# Changes to an antibody Fv against a bacterial FHA domain-containing protein

Target, FHA domain-containing protein: MAHRYKLGKGETCSLLVEEESISPEHAVFIDCGDYLRIEDISKNGTYLVRHSVRRRLTKHVIEPLRNDDVLFFGYMDQAFDVHEIFSQIKAMRLPVGSQRVRCGVHGIIHMENKRCPLCPP

Starting heavy (HC) and light (LC) chains, each numbered sequentially: VH: QVQLQQSGAELVKPGASVKLSCKASGYTFTKYFMYWVKQRPGQGLEWIGEIYTRRGNTNFNEKFKSKATLTVDKSSSTAYMQLSSLTSEDSAVYYCTRGFRLQYWGQGTLVTVSA VL: DIQMTQSPASLSVSVGETVTITCRASENIDNFLAWYQQKQGKSPQLLVYAADKLADGVPSRFSGSGSGTQYSLKINSLQSEDFGSYYCQHTFALPFTFGGGTKLEIK

Predicted structure:
Amino acid sequence: MAHRYKLGKGETCSLLVEEESISPEHAVFIDCGDYLRIEDISKNGTYLVRHSVRRRLTKHVIEPLRNDDVLFFGYMDQAFDVHEIFSQIKAMRLPVGSQRVRCGVHGIIHMENKRCPLCPP
Amino acid sequence: QVQLQQSGAELVKPGASVKLSCKASGYTFTKYFMYWVKQRPGQGLEWIGEIYTRRGNTNFNEKFKSKATLTVDKSSSTAYMQLSSLTSEDSAVYYCTRGFRLQYWGQGTLVTVSA
Amino acid sequence: DIQMTQSPASLSVSVGETVTITCRASENIDNFLAWYQQKQGKSPQLLVYAADKLADGVPSRFSGSGSGTQYSLKINSLQSEDFGSYYCQHTFALPFTFGGGTKLEIK
Repeated sequence: MAHRYKLGKGETCSLLVEEESISPEHAVFIDCGDYLRIEDISKNGTYLVRHSVRRRLTKHVIEPLRNDDVLFFGYMDQAFDVHEIFSQIKAMRLPVGSQRVRCGVHGIIHMENKRCPLCPP
Repeated sequence: QVQLQQSGAELVKPGASVKLSCKASGYTFTKYFMYWVKQRPGQGLEWIGEIYTRRGNTNFNEKFKSKATLTVDKSSSTAYMQLSSLTSEDSAVYYCTRGFRLQYWGQGTLVTVSA
Repeated sequence: DIQMTQSPASLSVSVGETVTITCRASENIDNFLAWYQQKQGKSPQLLVYAADKLADGVPSRFSGSGSGTQYSLKINSLQSEDFGSYYCQHTFALPFTFGGGTKLEIK
């Protein structure tokens, strides 16, 4: 079952962007495993840059994204790298700090969000 | 405060190359495109091209594709434009500007191509 | 390429008058239009973005309007600091072309 992640300034959004031109629910990302799809649902638009082409996404139309795509939301100057958005969504699949890792120096297994107890601070 | 500080005026001979710089401060450099704009004396503005500072990929106005090369140095938050095979047509003020709606502009760099 | 046709090319007016500058795009640009003011020897300064949104710090005597292919910048009750050149630009599709400019001079 594909998971959906909302981007916007609203309280229900997993990907929060607090900016005046952003809709409370601006876009929906669909996690397809090894790529994302996007649906624009905004008032002020979502814009895709792919290679040398910039275009406005058609509202309510689901489209596939590529890792080298760049998105602009509403009237924001900030570029949003799809690769980074996908990394954030992948992190939402796994609980923060739930993976175990092995210390490269001491070989002790510890939680990834904590330092090895034998490494100096 | 967002600031774009451009390099100083250049006086160069025809056929030479010049590399202009645009140092950014007051914001996260890698979150925005950097654009370059040309203005010949007494004339309007021309969009040259852009660079995505995070990955270094570029797009150009076709008119400038063989003339300009855009690069960045992320560690110094500096964008560069190199102009090659200079002619008198390249004598202009060159601006860097940030972002989708071009809200922030550098002060401009005057390039004079003179024999 | 989307061409921007700006008119008039120049205008001589007095302080206190109202001015309208127009910009026509060769195709729909969906309100992705900006207006800039450039004083002699200075960088352009953003006045209006998204066709009708004032940039921060811009006096309310400036206003933008329009949609589709037709856009206007209006300056009510001109002040002495408003003289200079004005440019429109679309940011709808590459390349982001500018209008030819309007030089606003004191009569």

All structures and outcomes were computed predictions, and none was measured in the laboratory.

## Trial 1

Introduced into the starting design, which was the current lead, HC phenylalanine 33 to leucine produced a predicted loss in binding. In CDR-H1, Phe33 had rested against target Val70, Phe72 and Ala79, whereas leucine only grazed Phe72. HC Glu50 also lost its salt bridge to target Arg54. Leucine was probably too small to cover this hydrophobic patch.

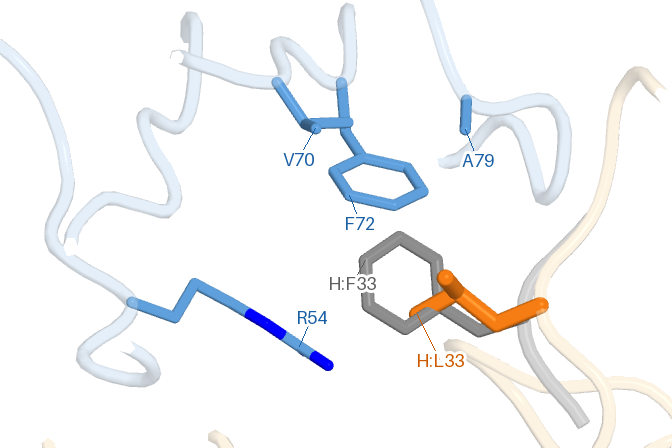
HC phenylalanine 33 (gray) to leucine (orange), with target Arg54, Val70, Phe72 and Ala79 (blue). These views use one predicted model apiece and draw its polar contacts as dashes; the discussion ignores those that don't recur across predictions.

## Trial 2

HC glutamate 50 to aspartate with LC lysine 53 to phenylalanine did essentially nothing to predicted binding, and neither was kept. The shorter acid in CDR-H2 lost the salt bridge to target Arg54, while LC Phe53 lay against target Tyr75 as lysine had. Either the bridge was dispensable or the changes offset each other.

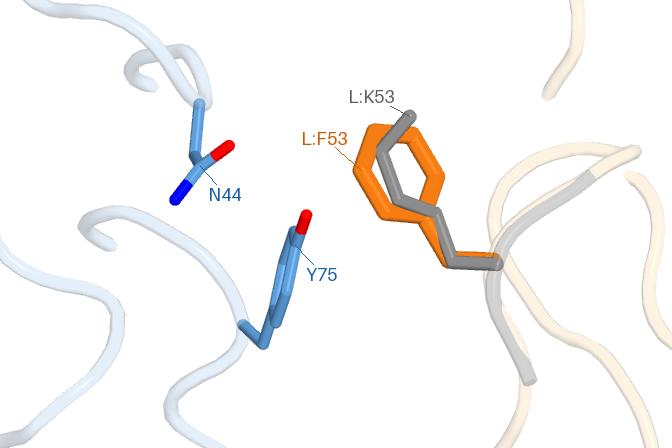
LC lysine 53 to phenylalanine, with target Asn44 and Tyr75 and the old binder superposed on the new pose.

## Trial 3

For HC phenylalanine 33 to valine with HC tyrosine 52 to phenylalanine, the model indicated severely impaired binding. Both original rings had contacted target Val70 and Ala79, but the variant had no reliable pose. Valine plausibly left that patch uncovered, although removal of the tyrosine hydroxyl may have contributed.

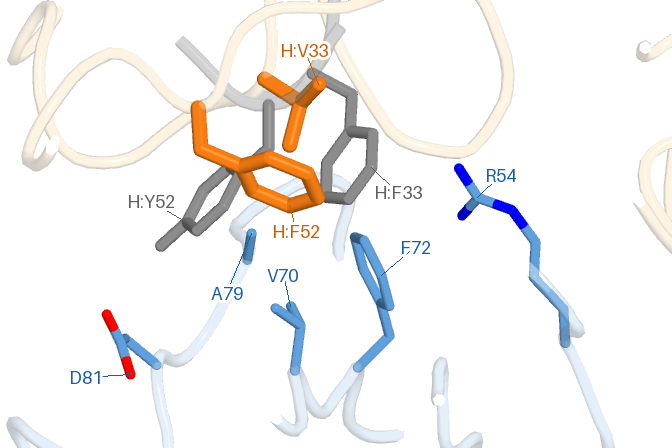
HC phenylalanine 33 to valine and tyrosine 52 to phenylalanine, with target Val70, Phe72, Ala79 and Asp81.

## Trial 4

With HC phenylalanine 33 to methionine in place, the binder was expected to bind far worse than the current lead. The complex could not be modelled with confidence. Methionine is hydrophobic but flexible, suggesting that target Val70, Phe72 and Ala79 favored a flat, rigid partner.

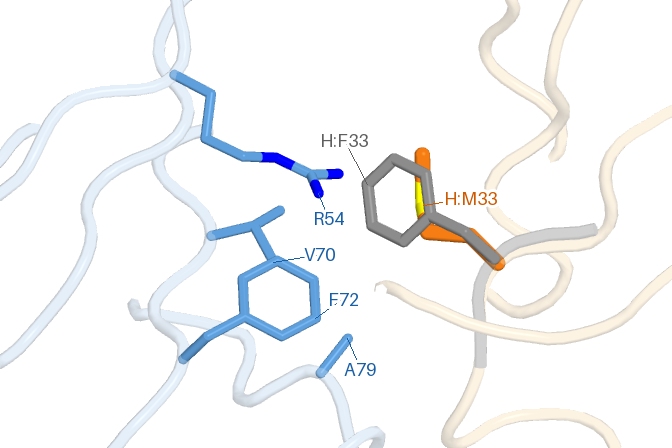
HC phenylalanine 33 to methionine, with target Val70, Phe72 and Ala79.

## Trial 5

Changing HC phenylalanine 100 to aspartate greatly impaired predicted binding. The CDR-H3 ring had lain against target Phe72 and Asp77, and no dependable pose emerged without it. A short carboxylate would probably have covered little of Phe72 and repelled Asp77.

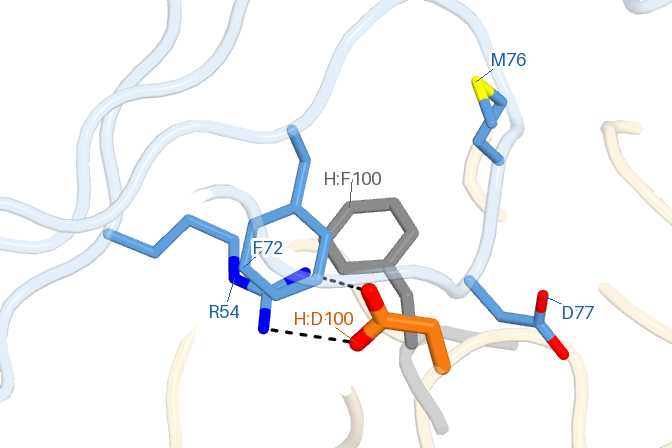
HC phenylalanine 100 to aspartate, with target Phe72 and Asp77.

## Trial 6

Relative to the current lead, HC phenylalanine 33 to arginine greatly weakened the predicted association. The binding arrangement became uncertain. The change would have put a charge against nonpolar target Val70, Phe72 and Ala79, probably an unfavorable setting for it.

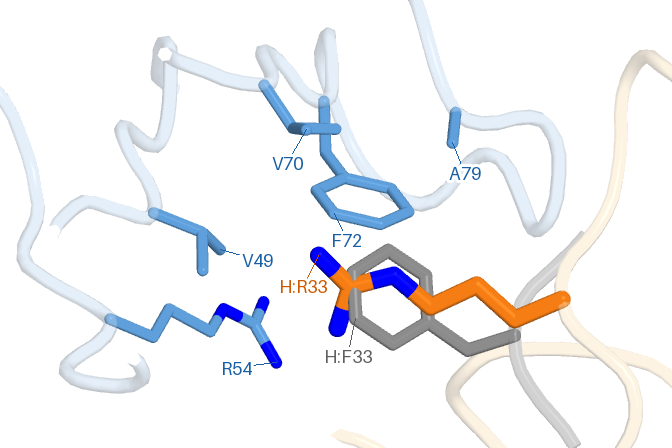
HC phenylalanine 33 to arginine, with target Val49, Val70, Phe72 and Ala79.

## Trial 7

Introduced together, HC arginine 101 to tyrosine and HC glutamine 103 to serine produced no net change in predicted binding, and were not retained. In CDR-H3, Arg101 had made a salt bridge and a backbone hydrogen bond to target Asp77, which Gln103 brushed. Neither replacement held a persistent contact. HC Arg98 offered another partner for Asp77, possibly explaining the tolerance.

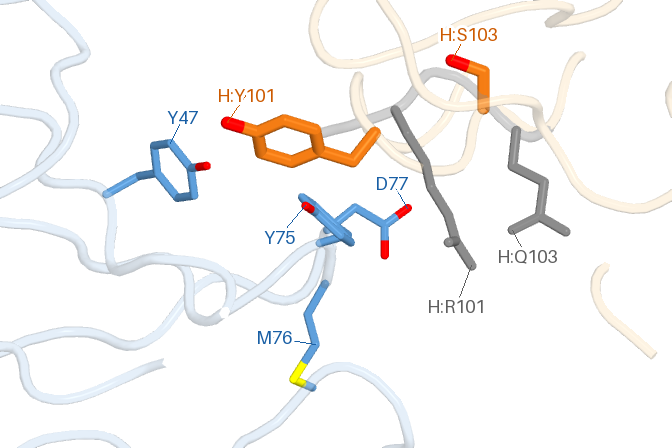
HC arginine 101 to tyrosine and glutamine 103 to serine, with target Tyr75, Met76 and Asp77.

## Trial 8

The combined effect of LC lysine 53 to glutamine and LC leucine 94 to asparagine was to improve predicted binding, and this variant became the current lead. Gln53, in CDR-L2, preserved the contact with target Tyr75. Asn94, in CDR-L3, only skimmed target Ser52, where leucine had packed. Salt bridges from HC Arg54 to target Asp81 and from LC Asp30 to target Arg56 disappeared. The contacts did not explain the gain.

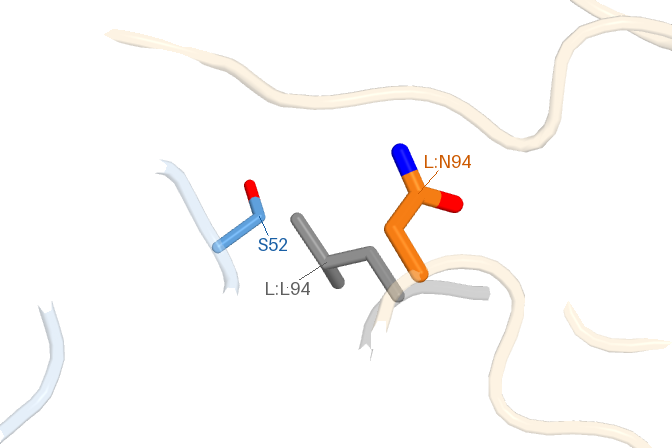
LC leucine 94 to asparagine, with target Ser52 and the old binder superposed on the new pose.

## Trial 9

For HC arginine 54 to phenylalanine with HC phenylalanine 100 to arginine, the model indicated improved binding, and both were carried forward. In CDR-H2, Phe54 traded a salt bridge with target Glu84 for packing against Asp81 and Glu84. Arg100 kept the former ring's contacts with target Tyr47 and Phe72, lost those with target Arg54 and Asp77, and hydrogen-bonded to the backbone of target Gly74 and Met76. Arginine's long stem and hydrogen-donating tip plausibly suited this aromatic surface beside a loop, but neither change could be credited alone.

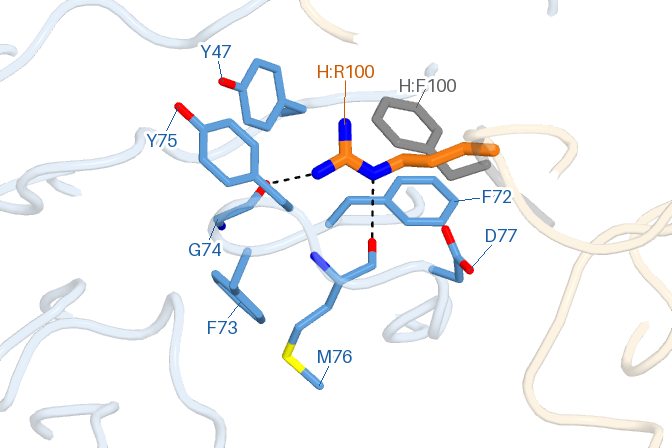
HC phenylalanine 100 to arginine, with target Tyr47, Phe72, Gly74, Met76 and Asp77.

## Trial 10

With HC phenylalanine 54 to isoleucine and LC phenylalanine 32 to glycine in place, the binder was expected to bind far worse. Ile54 scarcely reached target Asp81 and Glu84, and glycine in CDR-L1 gave up the ring contact with target Tyr47. HC Arg100 also sat close to the like-charged target Arg54. Lost packing at either site could have been responsible.

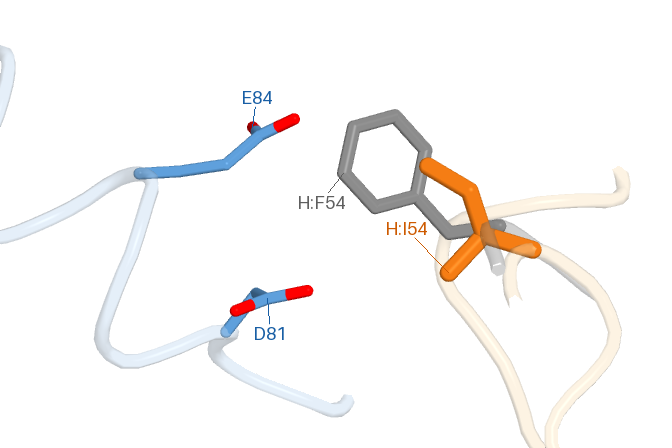
HC phenylalanine 54 to isoleucine, with target Asp81 and Glu84.

## Trial 11

Changing HC lysine 31 to asparagine impaired predicted binding. Both residues, in CDR-H1, contacted target Gln78 and formed a main-chain hydrogen bond with the backbone of target Ala79. Elsewhere, HC Asn59 lost its bond to the backbone of target His51. The local contacts offered no explanation, although lysine's charge may have complemented nearby target acids.

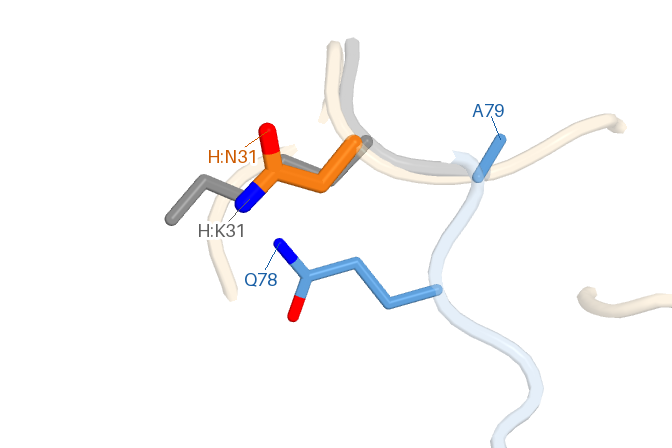
HC lysine 31 to asparagine, with target Gln78 and Ala79.

## Trial 12

Relative to the current lead, HC phenylalanine 33 to tyrosine with LC tyrosine 49 to isoleucine weakened the predicted association. Tyr33 retained target Phe72 and Ala79 but lost Val70, while Ile49, in the framework, still met target Tyr75. HC Arg100 lost its bond to the backbone of target Met76. The added hydroxyl may have suited the nonpolar patch poorly, but its effect was not isolated.

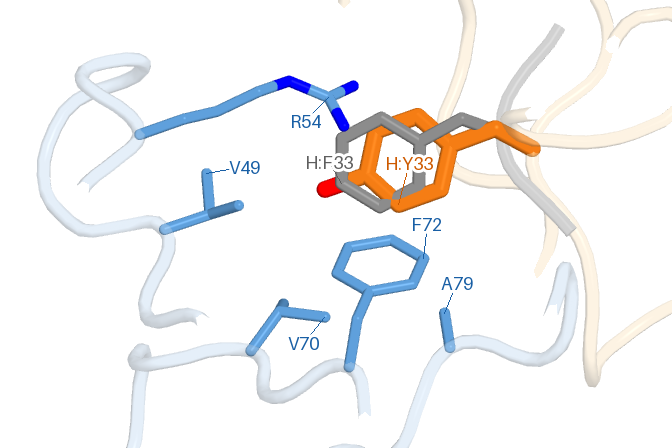
HC phenylalanine 33 to tyrosine, with target Val70, Phe72 and Ala79.

## Trial 13

Introduced into the current lead, LC threonine 91 to asparagine produced no net change in predicted binding and was not kept. Threonine, in CDR-L3, had no lasting target contact, and asparagine merely brushed target Arg54. HC Arg98 lost its salt bridge to target Asp77 without evident net cost.

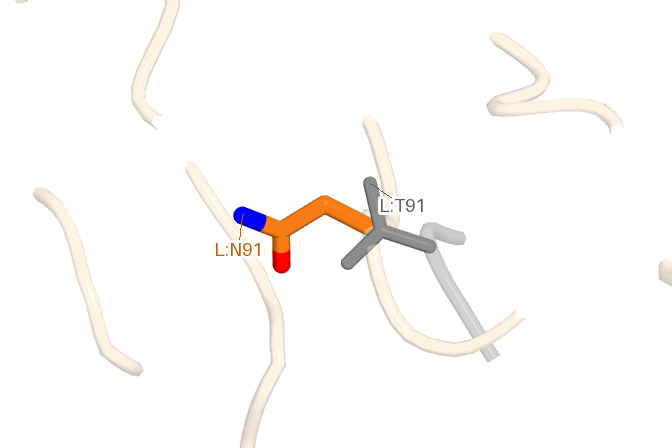
LC threonine 91 to asparagine, with no target residue near enough to be drawn.

## Trial 14

The combined effect of HC phenylalanine 54 to arginine and HC arginine 100 to tryptophan was to reduce predicted binding. Arg54 lay against target Asp81 and Glu84 without forming a salt bridge. Trp100 contacted target Tyr47, Arg54, Phe72 and Asp77 but lacked arginine's bonds to the Gly74 and Met76 backbone. Broader packing may not have replaced those bonds, though the reversion at HC position 54 could also have mattered.

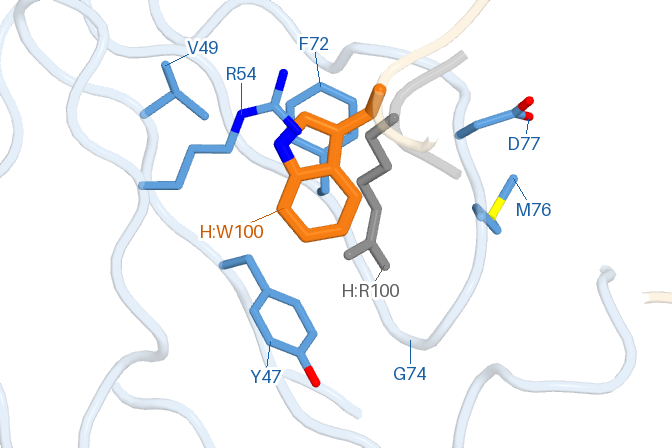
HC arginine 100 to tryptophan, with target Tyr47, Arg54, Phe72, Gly74, Met76 and Asp77.

## Trial 15

For LC phenylalanine 96 to isoleucine, the model indicated improved binding, and the variant became the current lead. The CDR-L3 ring had pressed against target Arg54, which isoleucine hardly reached. HC Tyr35 regained a hydrogen bond to that arginine, LC Asn94 bonded to the backbone of target Ser52, and HC Arg100 contacted target Asp77. The smaller side chain probably gave its neighbors room to settle against the target.

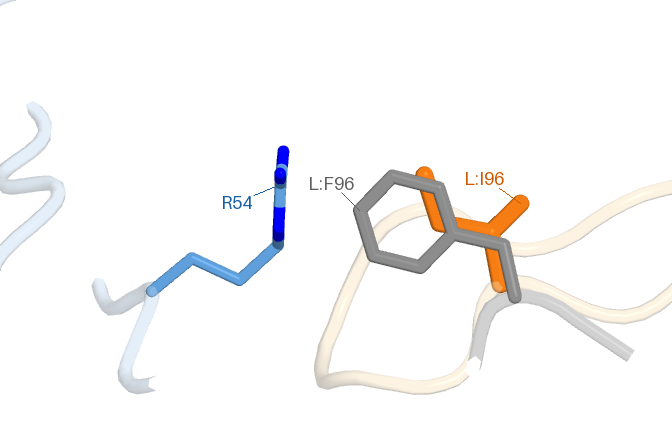
LC phenylalanine 96 to isoleucine, with target Arg54.

## Trial 16

With HC phenylalanine 33 to valine and HC arginine 100 to leucine in place, the binder was expected to bind far worse. Phe33 had spanned target Val49, Val70, Phe72 and Ala79, whereas valine only grazed the last two. Leu100 still met target Phe72 and Asp77 but lost Tyr47 and the bonds to the Gly74 and Met76 backbone. Both changes plausibly contributed by shrinking the interface around Phe72.

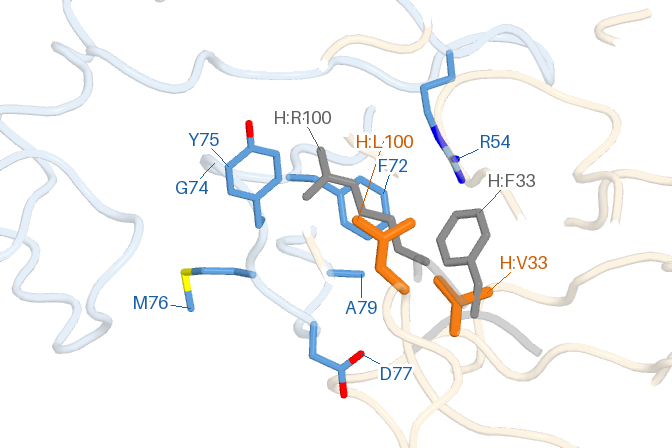
HC phenylalanine 33 to valine and arginine 100 to leucine, with target Phe72, Gly74, Met76, Asp77 and Ala79.

## Trial 17

Changing HC glycine 99 to valine and LC tyrosine 49 to glycine greatly impaired predicted binding. Valine, like glycine, made only marginal contact with target Asp77, while LC Gly49 abandoned target Tyr75. HC Arg100 lost target Tyr47, and HC Arg101 lost its bond to the target Tyr75 backbone. Removal of the ring, distortion of CDR-H3 by valine, or both could have explained the loss.

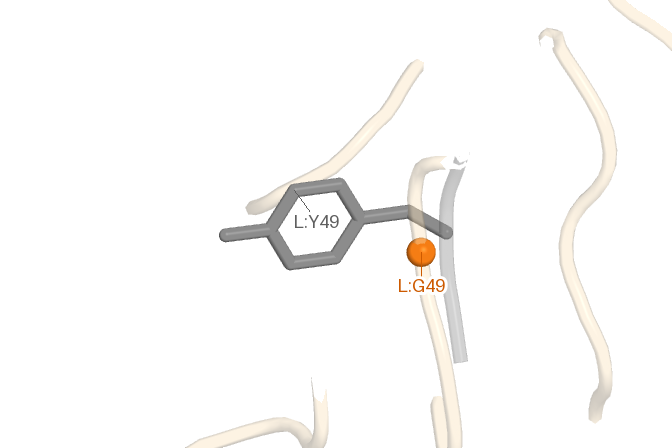
LC tyrosine 49 to glycine, with the old binder superposed on the new pose and no target residue near enough to be drawn.

## Final design and target preferences

The best design, from trial 15, carried HC Phe54 and Arg100 and LC Gln53, Asn94 and Ile96. It had a confidently modelled interface and was predicted to bind far better than the start.

Final sequences: VH: QVQLQQSGAELVKPGASVKLSCKASGYTFTKYFMYWVKQRPGQGLEWIGEIYTFRGNTNFNEKFKSKATLTVDKSSSTAYMQLSSLTSEDSAVYYCTRGRRLQYWGQGTLVTVSA VL: DIQMTQSPASLSVSVGETVTITCRASENIDNFLAWYQQKQGKSPQLLVYAADQLADGVPSRFSGSGSGTQYSLKINSLQSEDFGSYYCQHTFANPITFGGGTKLEIK

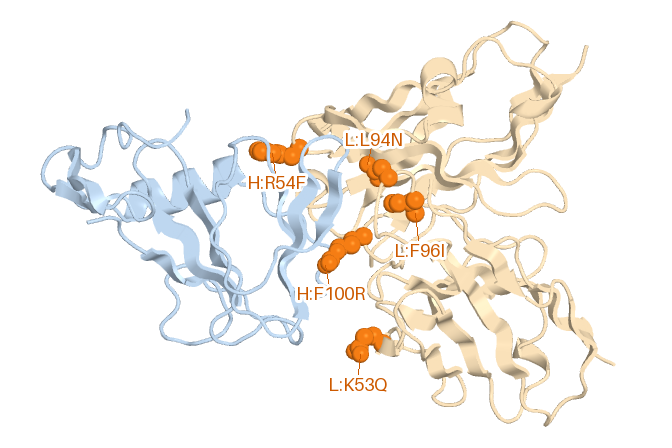
The final complex, with the target pale blue, the binder pale orange and the changed side chains as orange spheres.

The predictions most clearly favored phenylalanine at HC position 33, covering target Val49, Val70, Phe72 and Ala79. Leucine, methionine and arginine each fared worse there, as did pairs containing valine or tyrosine. They also favored HC Arg100, spanning target Tyr47 and Phe72 and bonding to the Gly74 and Met76 backbone, together with HC Phe54 against target Asp81 and Glu84.

Around target Arg54, the preferred arrangement combined polar partners (HC Tyr35, HC Glu50 and LC Asn94) with isoleucine rather than phenylalanine at LC position 96. Lysine was preferred over asparagine at HC position 31. Individual salt bridges to target Arg54 and Asp77 appeared more expendable than the central packing.

The predictions argued against aspartate at HC position 100 and, on evidence from paired changes only, against replacing LC Phe32 or Tyr49 with glycine, which removed their packing against target Tyr47 and Tyr75.